Student: The target is an antitoxin from a RelE/RelB toxin-antitoxin system of Actinomycetes: MSPETSRHYASFTDARTHLRDVLDAAESGHTVTLMREGARSAVVSADRLRSFLAESLPSQAQVAHEDGAFVVFLANRPFVSEGATLDEALDDLVVSLREYALDWEDHLGKAPNHSGEWGLVQLINLSTDEQLADWVRAAQ

The starting binder is a nanobody, numbered sequentially along its chain: QLQLVESGGGLVQAGGSMRLSCAASGSISDDTMGWHRQAPGKQRELVAAIVNNLPVYDDSVKGRFTISRDNTKNTVYLQMNSLKVEDTAVYYCARDDSSTLEAEYWGQGTQVTVSS

Co-folded model of the target and the binder:
């Protein structure tokens, strides 16, 4: 391939025929697009997208501790959890985030007050539990 | 052989501010670092900790105290604002267990006295 850094496939059939090239280009971080019936899609490395989203959407987590209990919440978002240890509170928060992502995909994503949360949902779905807990710990 | 040295304590009037520093003898970028305090006749209690970038505060100091870390100087700070007489205690810098925030290694402590 000459020094081109982008791949643009004009049809479903064209992309399917070159699927290995599509995936190799995406893994290398190149721009890859597919056109299907007037809809344009991008193919991106899951790890690269996750890292970008984690940096672009800080958790803004805050923690209160009192009487041996931890309360973790995300500022300006309706996520709160509790636990006897910090790790237990974070694990519970991760469960809540995963439930939200499922609800978003099921029905909330069509609601005007939730439609803007696509990036958060992608971050949740692309993260392991440990990565999501680490995202909360990074705060900011 | 990690060594932790607190500084910045002293006498301050209620409503005042004070900043504590904790100099570490080595890298603390991967450690959970905390400030604990012990008032006369009371048990040592967690004041604040930082886990990676996640600050944790005891409810009694939330909104008034800020923990921060400068990894290039291997130093942890506690900015204390709106000080109250009940904040009077010896303040200890510590390396904490990341799950329980119980202190595992302690500095010598620095006295903070808040007068009315």
């Amino acid at each position: 391939m000459s020094p081109e850094t982008s791949r643009h496939y004009a049809s479903f059939t064209d992309a399917r025929t070159h699927l290995r090239d599509v995936l190799d280009a995406a893994e290398s971080g190149h721009t890859v697009t597919l056109m299907r019936e007037g809809a344009r899609s991008a193919v991106v490395s899951a790890d690269r997208l996750r890292s970008f989203l984690a940096e672009s959407l800080p958790s803004q987590a805050q923690v209160a501790h009192e009487d041996g209990a931890f309360v973790v919440f995300l500022a300006n978002r309706p996520f709160v959890s509790e636990g006897a240890t910090l790790d237990e509170a974070l694990d519970d928060l991760v469960v809540s985030l995963r439930e939200y992502a499922l609800d978003w995909e099921d029905h909330l994503g069509k609601a005007p007050n939730h439609s803007g949360e696509w990036g958060l949902v992608q971050l949740i779905n692309l993260s392991t539990d440990e990565q999501l807990a680490d995202w909360v710990r990074a705060a900011q | 052989q990690l060594q932790l040295v607190e500084s910045g304590g002293g006498l301050v009037q209620a409503g005042g501010s004070m900043r504590l520093s904790c100099a570490a003898s080595g890298s603390i970028s991967d450690d959970t670092m905390g400030w604990h305090r012990q008032a006369p006749g009371k048990q040592r209690e967690l004041v604040a900790a930082i886990v990676n970038n996640l600050p944790v505060y005891d409810d009694s100091v939330k909104g008034r105290f800020t923990i921060s870390r400068d990894n290039t100087k291997n130093t942890v700070y506690l900015q204390m604002n709106s000080l109250k007489v009940e904040d009077t205690a010896v303040y200890y810098c510590a390396r904490d267990d990341s799950s329980t925030l119980e202190a595992e290694y302690w500095g010598q402590g620095t006295q903070v006295t808040v007068s009315s």

How does it sit on the target?

Tutor: All structures and binding outcomes here are computed predictions, not measurements. The binder's CDR2 runs alongside a target strand, with binder Tyr57 and framework Asp59 making backbone hydrogen bonds to target His65, and Tyr57 also to target Val63. Binder Leu54 nestles among target Ala61, Val63, Leu86 and Arg137, while binder Val51 touches target Leu86. Binder Val56 and Leu101 rest against target Phe70, and Ser99 in CDR3 hydrogen-bonds to target Leu86 and Asp87.

Student: What's the binding outcome of Ser99→Arg/Leu101→Ile?

Tutor: A large predicted reduction. In the parent, these residues tie CDR3 to target Leu86, Asp87 and Phe70, but this design has no reliable placement. Arginine may be too bulky, or isoleucine the wrong shape; their effects can't be separated. The starting design remains the parent.

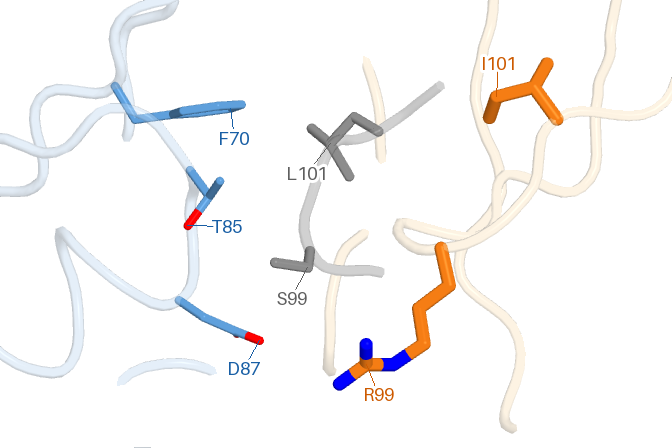
Ser99→Arg/Leu101→Ile is overlaid on the parent's pose, with old side chains gray, new ones orange, and target Phe70, Thr85 and Asp87 blue. The close-ups each come from a single predicted structure, whose polar contacts are dashed; the text follows the consensus of the predictions, so the two can differ.

Student: Does Asn53→Tyr/Tyr57→Ile raise, lower or preserve binding?

Tutor: It raises predicted binding, and this design becomes the parent. Binder position 53 keeps its backbone bond to target Arg137, position 57 keeps those to target Val63 and His65, and binder Ser99 gains a hydrogen bond to target Thr85. Isoleucine favors strand conformations, which might help the pairing, though neither change can take the credit alone.

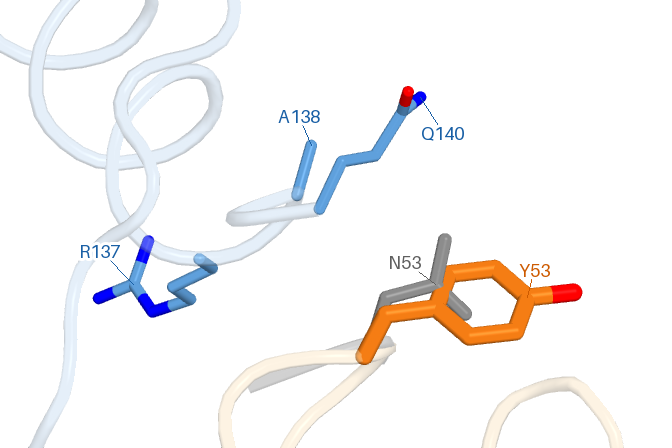
Asn53→Tyr is shown beside target Arg137, Ala138 and Gln140.

Student: If the binder carried Asp58→Leu, would its binding get stronger?

Tutor: No, it is predicted to weaken instead. The parent's Asp58 hydrogen-bonds to target His65, which leucine only grazes. Binder Asn52 and Tyr53 also lose their hold on target Arg137, and binder Ser99 loses its bond to target Thr85. Leucine's side chain can't hydrogen-bond, so removing that polar link may loosen the wider interface.

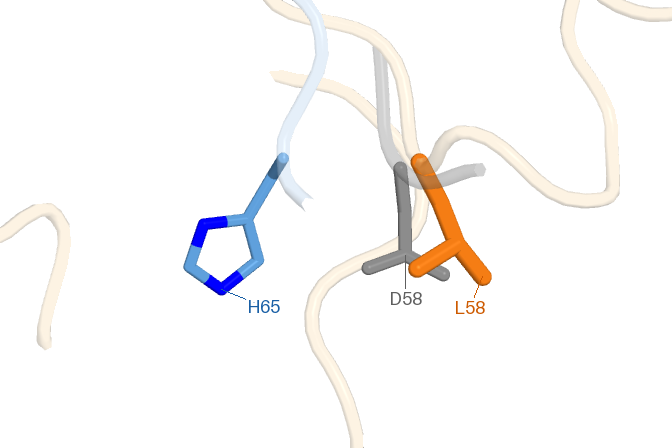
Asp58→Leu is shown beside target His65.

Student: Is the Pro55→Leu design a stronger binder than the parent?

Tutor: Yes, it is predicted to be stronger, so Leu55 is carried forward. Both residues make the same backbone bond to target Val63. Nearby, binder Tyr53 trades its bond to target Arg137 for contact with target Ala138, while binder Asn52 and Leu54 lose contact with target Arg137 and Gln62, respectively. These shifts don't explain the gain, but removing proline's rigid ring may let the strand settle more comfortably.

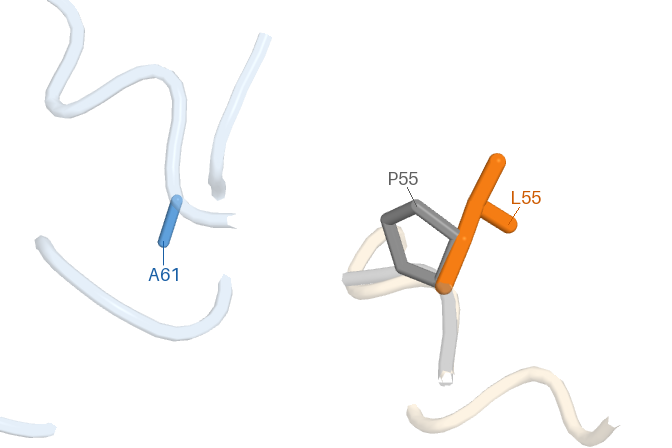
Pro55→Leu is shown near target Ala61.

Student: What's the binding outcome of Leu55→Phe/Asp58→Tyr?

Tutor: A steep reduction in predicted binding. The parent bonds to target Val63 and His65 through these positions, whereas this design finds no convincing pose. Losing the aspartate may hurt again, and two aromatic rings could also crowd the strand.

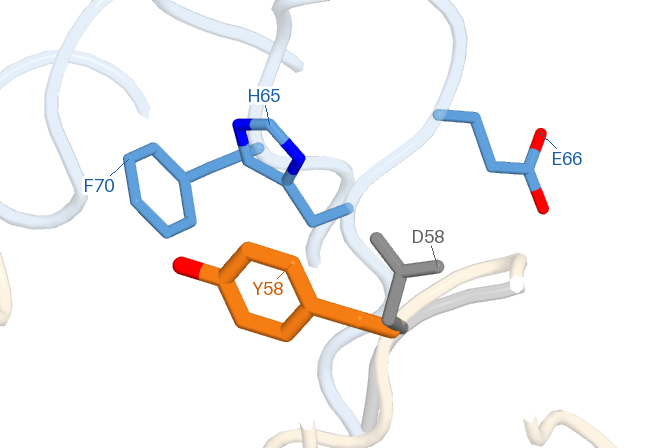
Asp58→Tyr is shown with target His65, Glu66 and Phe70.

Student: Tell me whether Ser99→Asn/Thr100→Ser raises, lowers or preserves binding.

Tutor: It lowers predicted binding sharply. The parent's Ser99 hydrogen-bonds to target Thr85, Leu86 and Asp87 at the start of a helix, while its Thr100 only brushes the target. With both replaced, no dependable complex emerges. Asparagine may fit that snug spot poorly, but the threonine change could contribute.

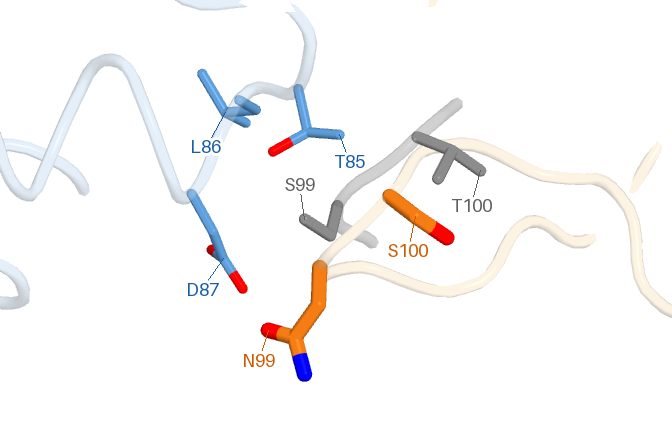
Ser99→Asn/Thr100→Ser is shown with target Thr85, Leu86 and Asp87.

Student: If the binder carried Ser99→Gly, would it bind more strongly?

Tutor: No, it is expected to weaken greatly. Serine's bonds to target Thr85, Leu86 and Asp87 disappear, and glycine makes no lasting contact. In this parent, losing the hydroxyl and adding flexibility may let CDR3 drift away.

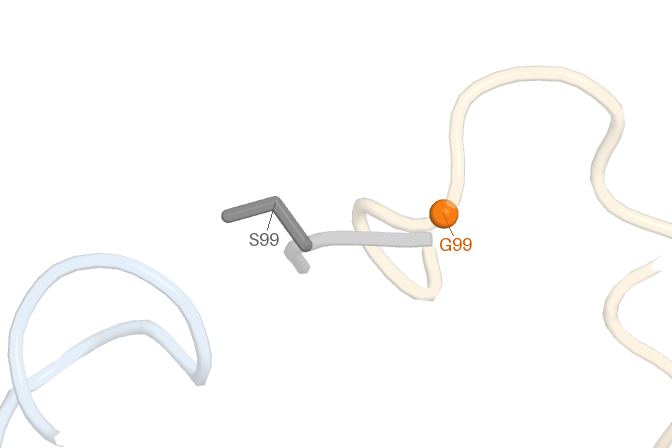
Ser99→Gly is shown with the parent overlaid on the new pose and no target residue near enough to draw.

Student: Is the Leu54→Glu/Ile57→Phe design stronger than the parent?

Tutor: No, it is predicted to be far weaker, and its placement is uncertain. Binder Leu54 normally lies against nonpolar target Ala61, Val63 and Leu86, where burying a charge is probably costly despite target Arg137 nearby. Binder position 57 pairs through its backbone and holds an aromatic ring in the starting design, so glutamate is the likelier cause, though unproven.

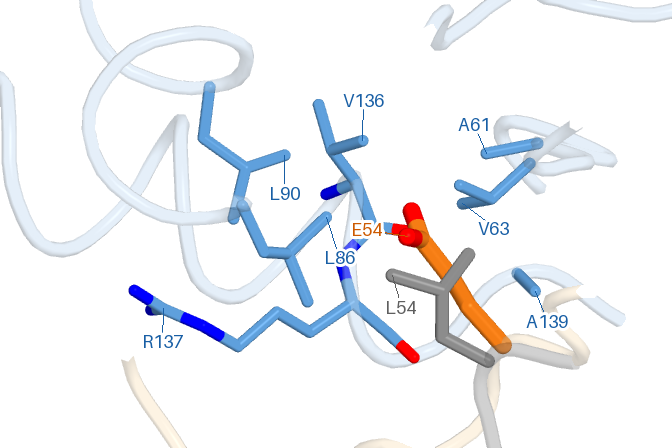
Leu54→Glu is overlaid on the parent's pose near target Ala61, Val63, Leu86 and Arg137.

Student: What's the binding outcome of Leu55→Ile/Ile57→Leu?

Tutor: No meaningful shift is predicted, so the parent stays. The backbone bonds to target Val63 and His65 persist. These binder positions engage the target mainly through their main chain, which may be why similar side chains can be swapped.

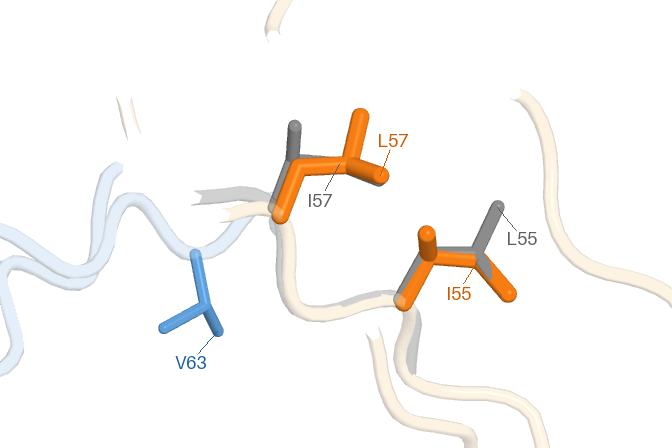
Leu55→Ile/Ile57→Leu is shown beside target Val63.

Student: Does Val51→Asn raise, lower or preserve binding?

Tutor: It lowers modelled binding greatly. Valine leans against target Leu86, whereas the asparagine design has no trustworthy pose. This single change suggests that a polar amide is a poor substitute for that small hydrophobic contact.

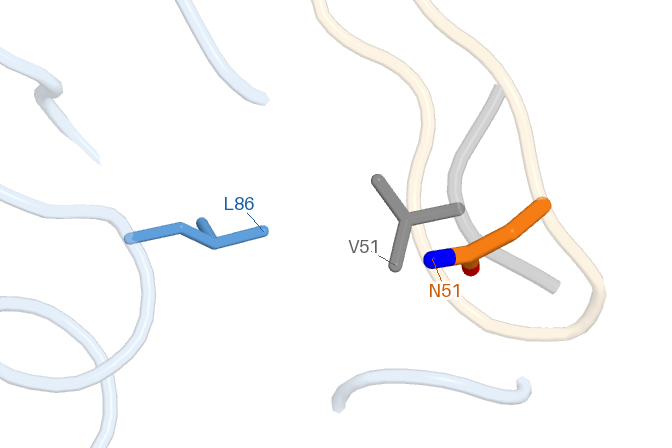
Val51→Asn is overlaid on the parent's pose beside target Leu86.

Student: With Leu54→His/Leu55→Asn, would binding get stronger?

Tutor: No, it is predicted to weaken severely. The parent's Leu54 fills the hydrophobic patch around target Val63, and its Leu55 bonds to that residue's backbone. With two more polar residues, no clear bound arrangement appears. Poorer packing, a less stable strand or both could be responsible.

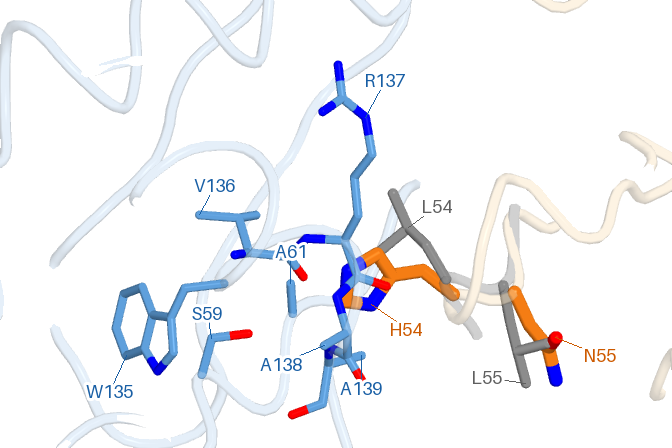
Leu54→His/Leu55→Asn is overlaid on the parent's pose near target Ala61, Val136 and Arg137.

Student: Is the Leu54→Tyr design a stronger binder than the parent?

Tutor: No, far weaker by prediction. Leucine's packing and its backbone bond to target Arg137 give way to an unresolved pose. Here the effect belongs to binder position 54 alone. Tyrosine's long, flat ring probably fits badly between the target's strand and helices.

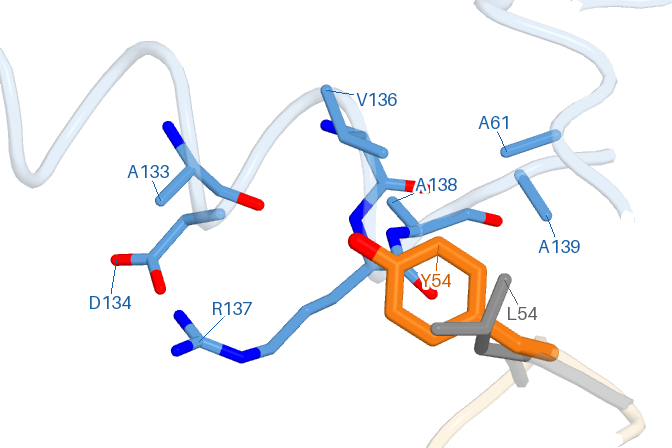
Leu54→Tyr is overlaid on the parent's pose near target Ala61, Val136 and Arg137.

Student: What's the binding outcome of Asp96→Leu/Ser99→Gly?

Tutor: A predicted improvement, and both changes enter the parent. Serine's side-chain bonds are gone, but binder Gly99 makes backbone bonds to both target Leu86 and Asp87. Binder Thr100 and Leu46 gain contact with target Thr85 and Phe70, respectively, while binder Tyr53 leaves target Ala138.

Glycine alone is predicted to do great harm in the same background, so binder Leu96 makes the difference, despite having no stable target contact. It may reshape CDR3 so that glycine can approach the helix. Its effect without glycine is unknown.

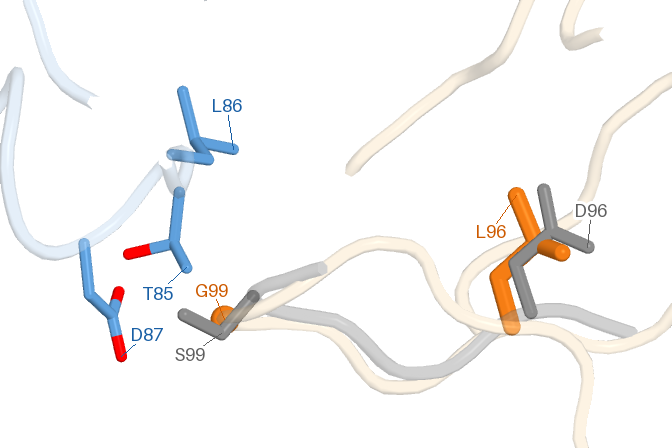
Asp96→Leu/Ser99→Gly is shown with target Thr85, Leu86 and Asp87.

Student: Tell me whether Val51→Phe/Val56→Ile raises, lowers or preserves binding.

Tutor: It lowers computed binding. Binder Ile56 keeps valine's contacts with target Val63 and Phe70, but binder Phe51 leaves target Leu86 and only skims target Arg137. Binder Leu54 also loses target Leu86 and its backbone bond to target Arg137. New contacts, from binder Leu54 to target Ala139 and binder Ser98 to target Arg137, apparently don't compensate. The larger ring may displace CDR2, although isoleucine could share the blame.

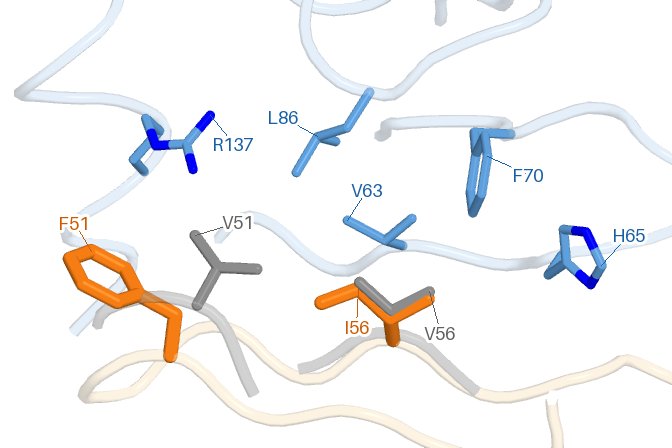
Val51→Phe/Val56→Ile is shown with target Val63, Phe70, Leu86 and Arg137.

Student: If the binder carried Leu54→Asp/Leu101→Phe, would binding get stronger?

Tutor: No, it is expected to weaken drastically, and no credible pose remains. The parent's leucines cover the patch around target Val63 and the ring of target Phe70. Aspartate would bring charge into the first site, and phenylalanine might crowd the second.

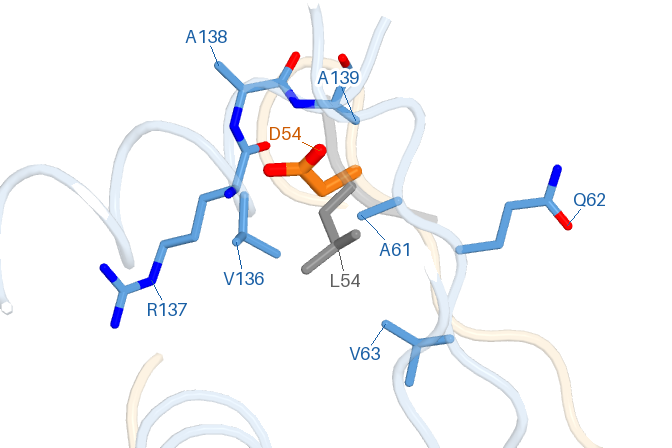
Leu54→Asp is overlaid on the parent's pose near target Ala61, Gln62, Val63 and Arg137.

Student: Is the Tyr53→His/Leu54→Ile design stronger than the parent?

Tutor: No, it is modelled as much weaker. The parent's Tyr53 rests on target Gln140, with Leu54 in its usual hollow, but this design can't be placed with confidence. Isoleucine is hydrophobic too but branches closer to the backbone, so shape may matter, though histidine's part can't be excluded.

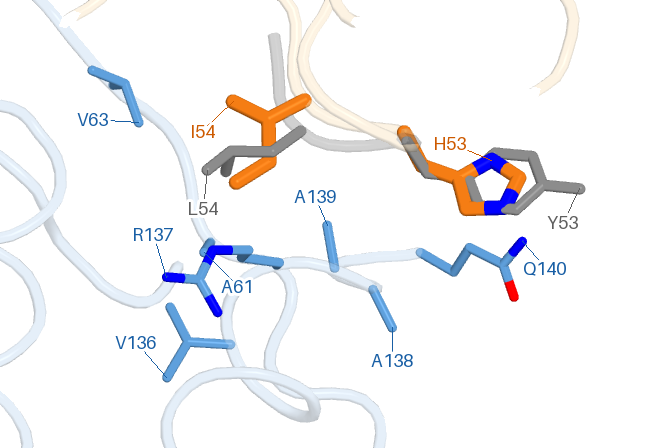
Tyr53→His/Leu54→Ile is overlaid on the parent's pose near target Val63, Arg137 and Gln140.

Student: What's the binding outcome of Tyr53→Arg/Gly99→Leu?

Tutor: A predicted reduction. Binder Arg53 adds hydrogen bonds to target Arg137 and Gln140 and touches target Ala138. Binder Leu99 presses against target Asp87 and keeps that backbone bond, but loses the one to target Leu86, while binder Thr100 comes off target Thr85. Bulk at the helix may cost more than arginine's new contacts return.

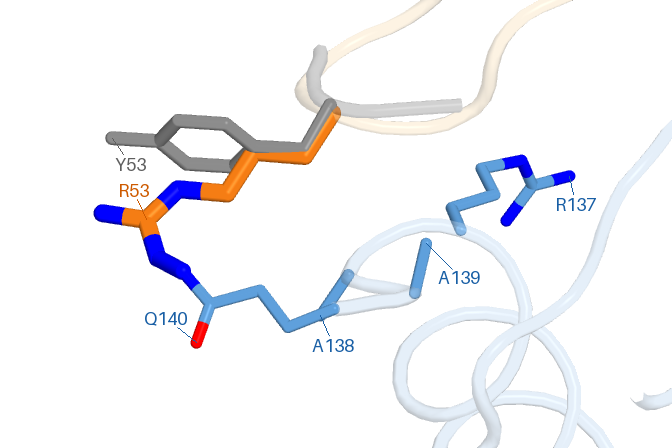
Tyr53→Arg is shown with target Arg137, Ala138, Ala139 and Gln140.

Student: Which design is best overall?

Tutor: The predictions favor Asn53→Tyr/Pro55→Leu/Tyr57→Ile/Asp96→Leu/Ser99→Gly: QLQLVESGGGLVQAGGSMRLSCAASGSISDDTMGWHRQAPGKQRELVAAIVNYLLVIDDSVKGRFTISRDNTKNTVYLQMNSLKVEDTAVYYCARLDSGTLEAEYWGQGTQVTVSS

It is predicted to bind far better than the starting design, with moderate confidence in the modelled interface.

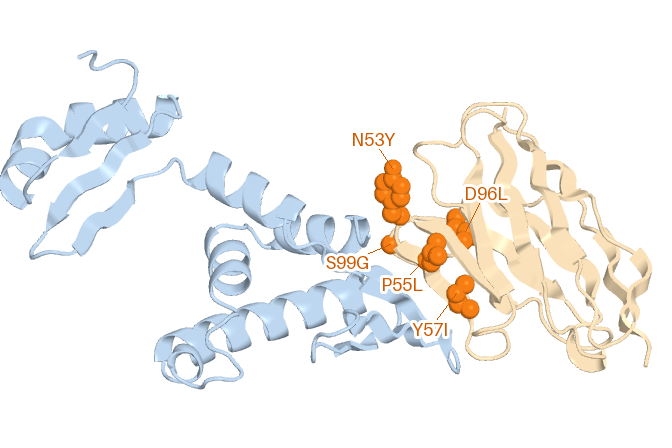
The whole final complex shows the target in pale blue and the binder in pale orange, with side chains that differ from the start as orange spheres.

Student: So what does this target want from a binder?

Tutor: The predictions favor a CDR2 strand that pairs with target Val63 and His65, with leucine or isoleucine at binder positions 55 and 57, and binder Asp58 hydrogen-bonding to that histidine. They favor closely fitted aliphatic side chains: binder Val51 against target Leu86, and binder Leu54 in the neighboring hydrophobic hollow. Binder Val56 and Leu101 cover target Phe70, though neither is changed alone. In CDR3, they favor a small residue at position 99 against target Leu86 and Asp87, either serine or, better, glycine together with binder Leu96.

They argue against replacing binder Leu54 or Asp58, putting polar or bulky groups at position 51, enlarging position 99, or using glycine there without its partner change. Several of those warnings rest on paired changes, so they are less certain than the ones a single change supports.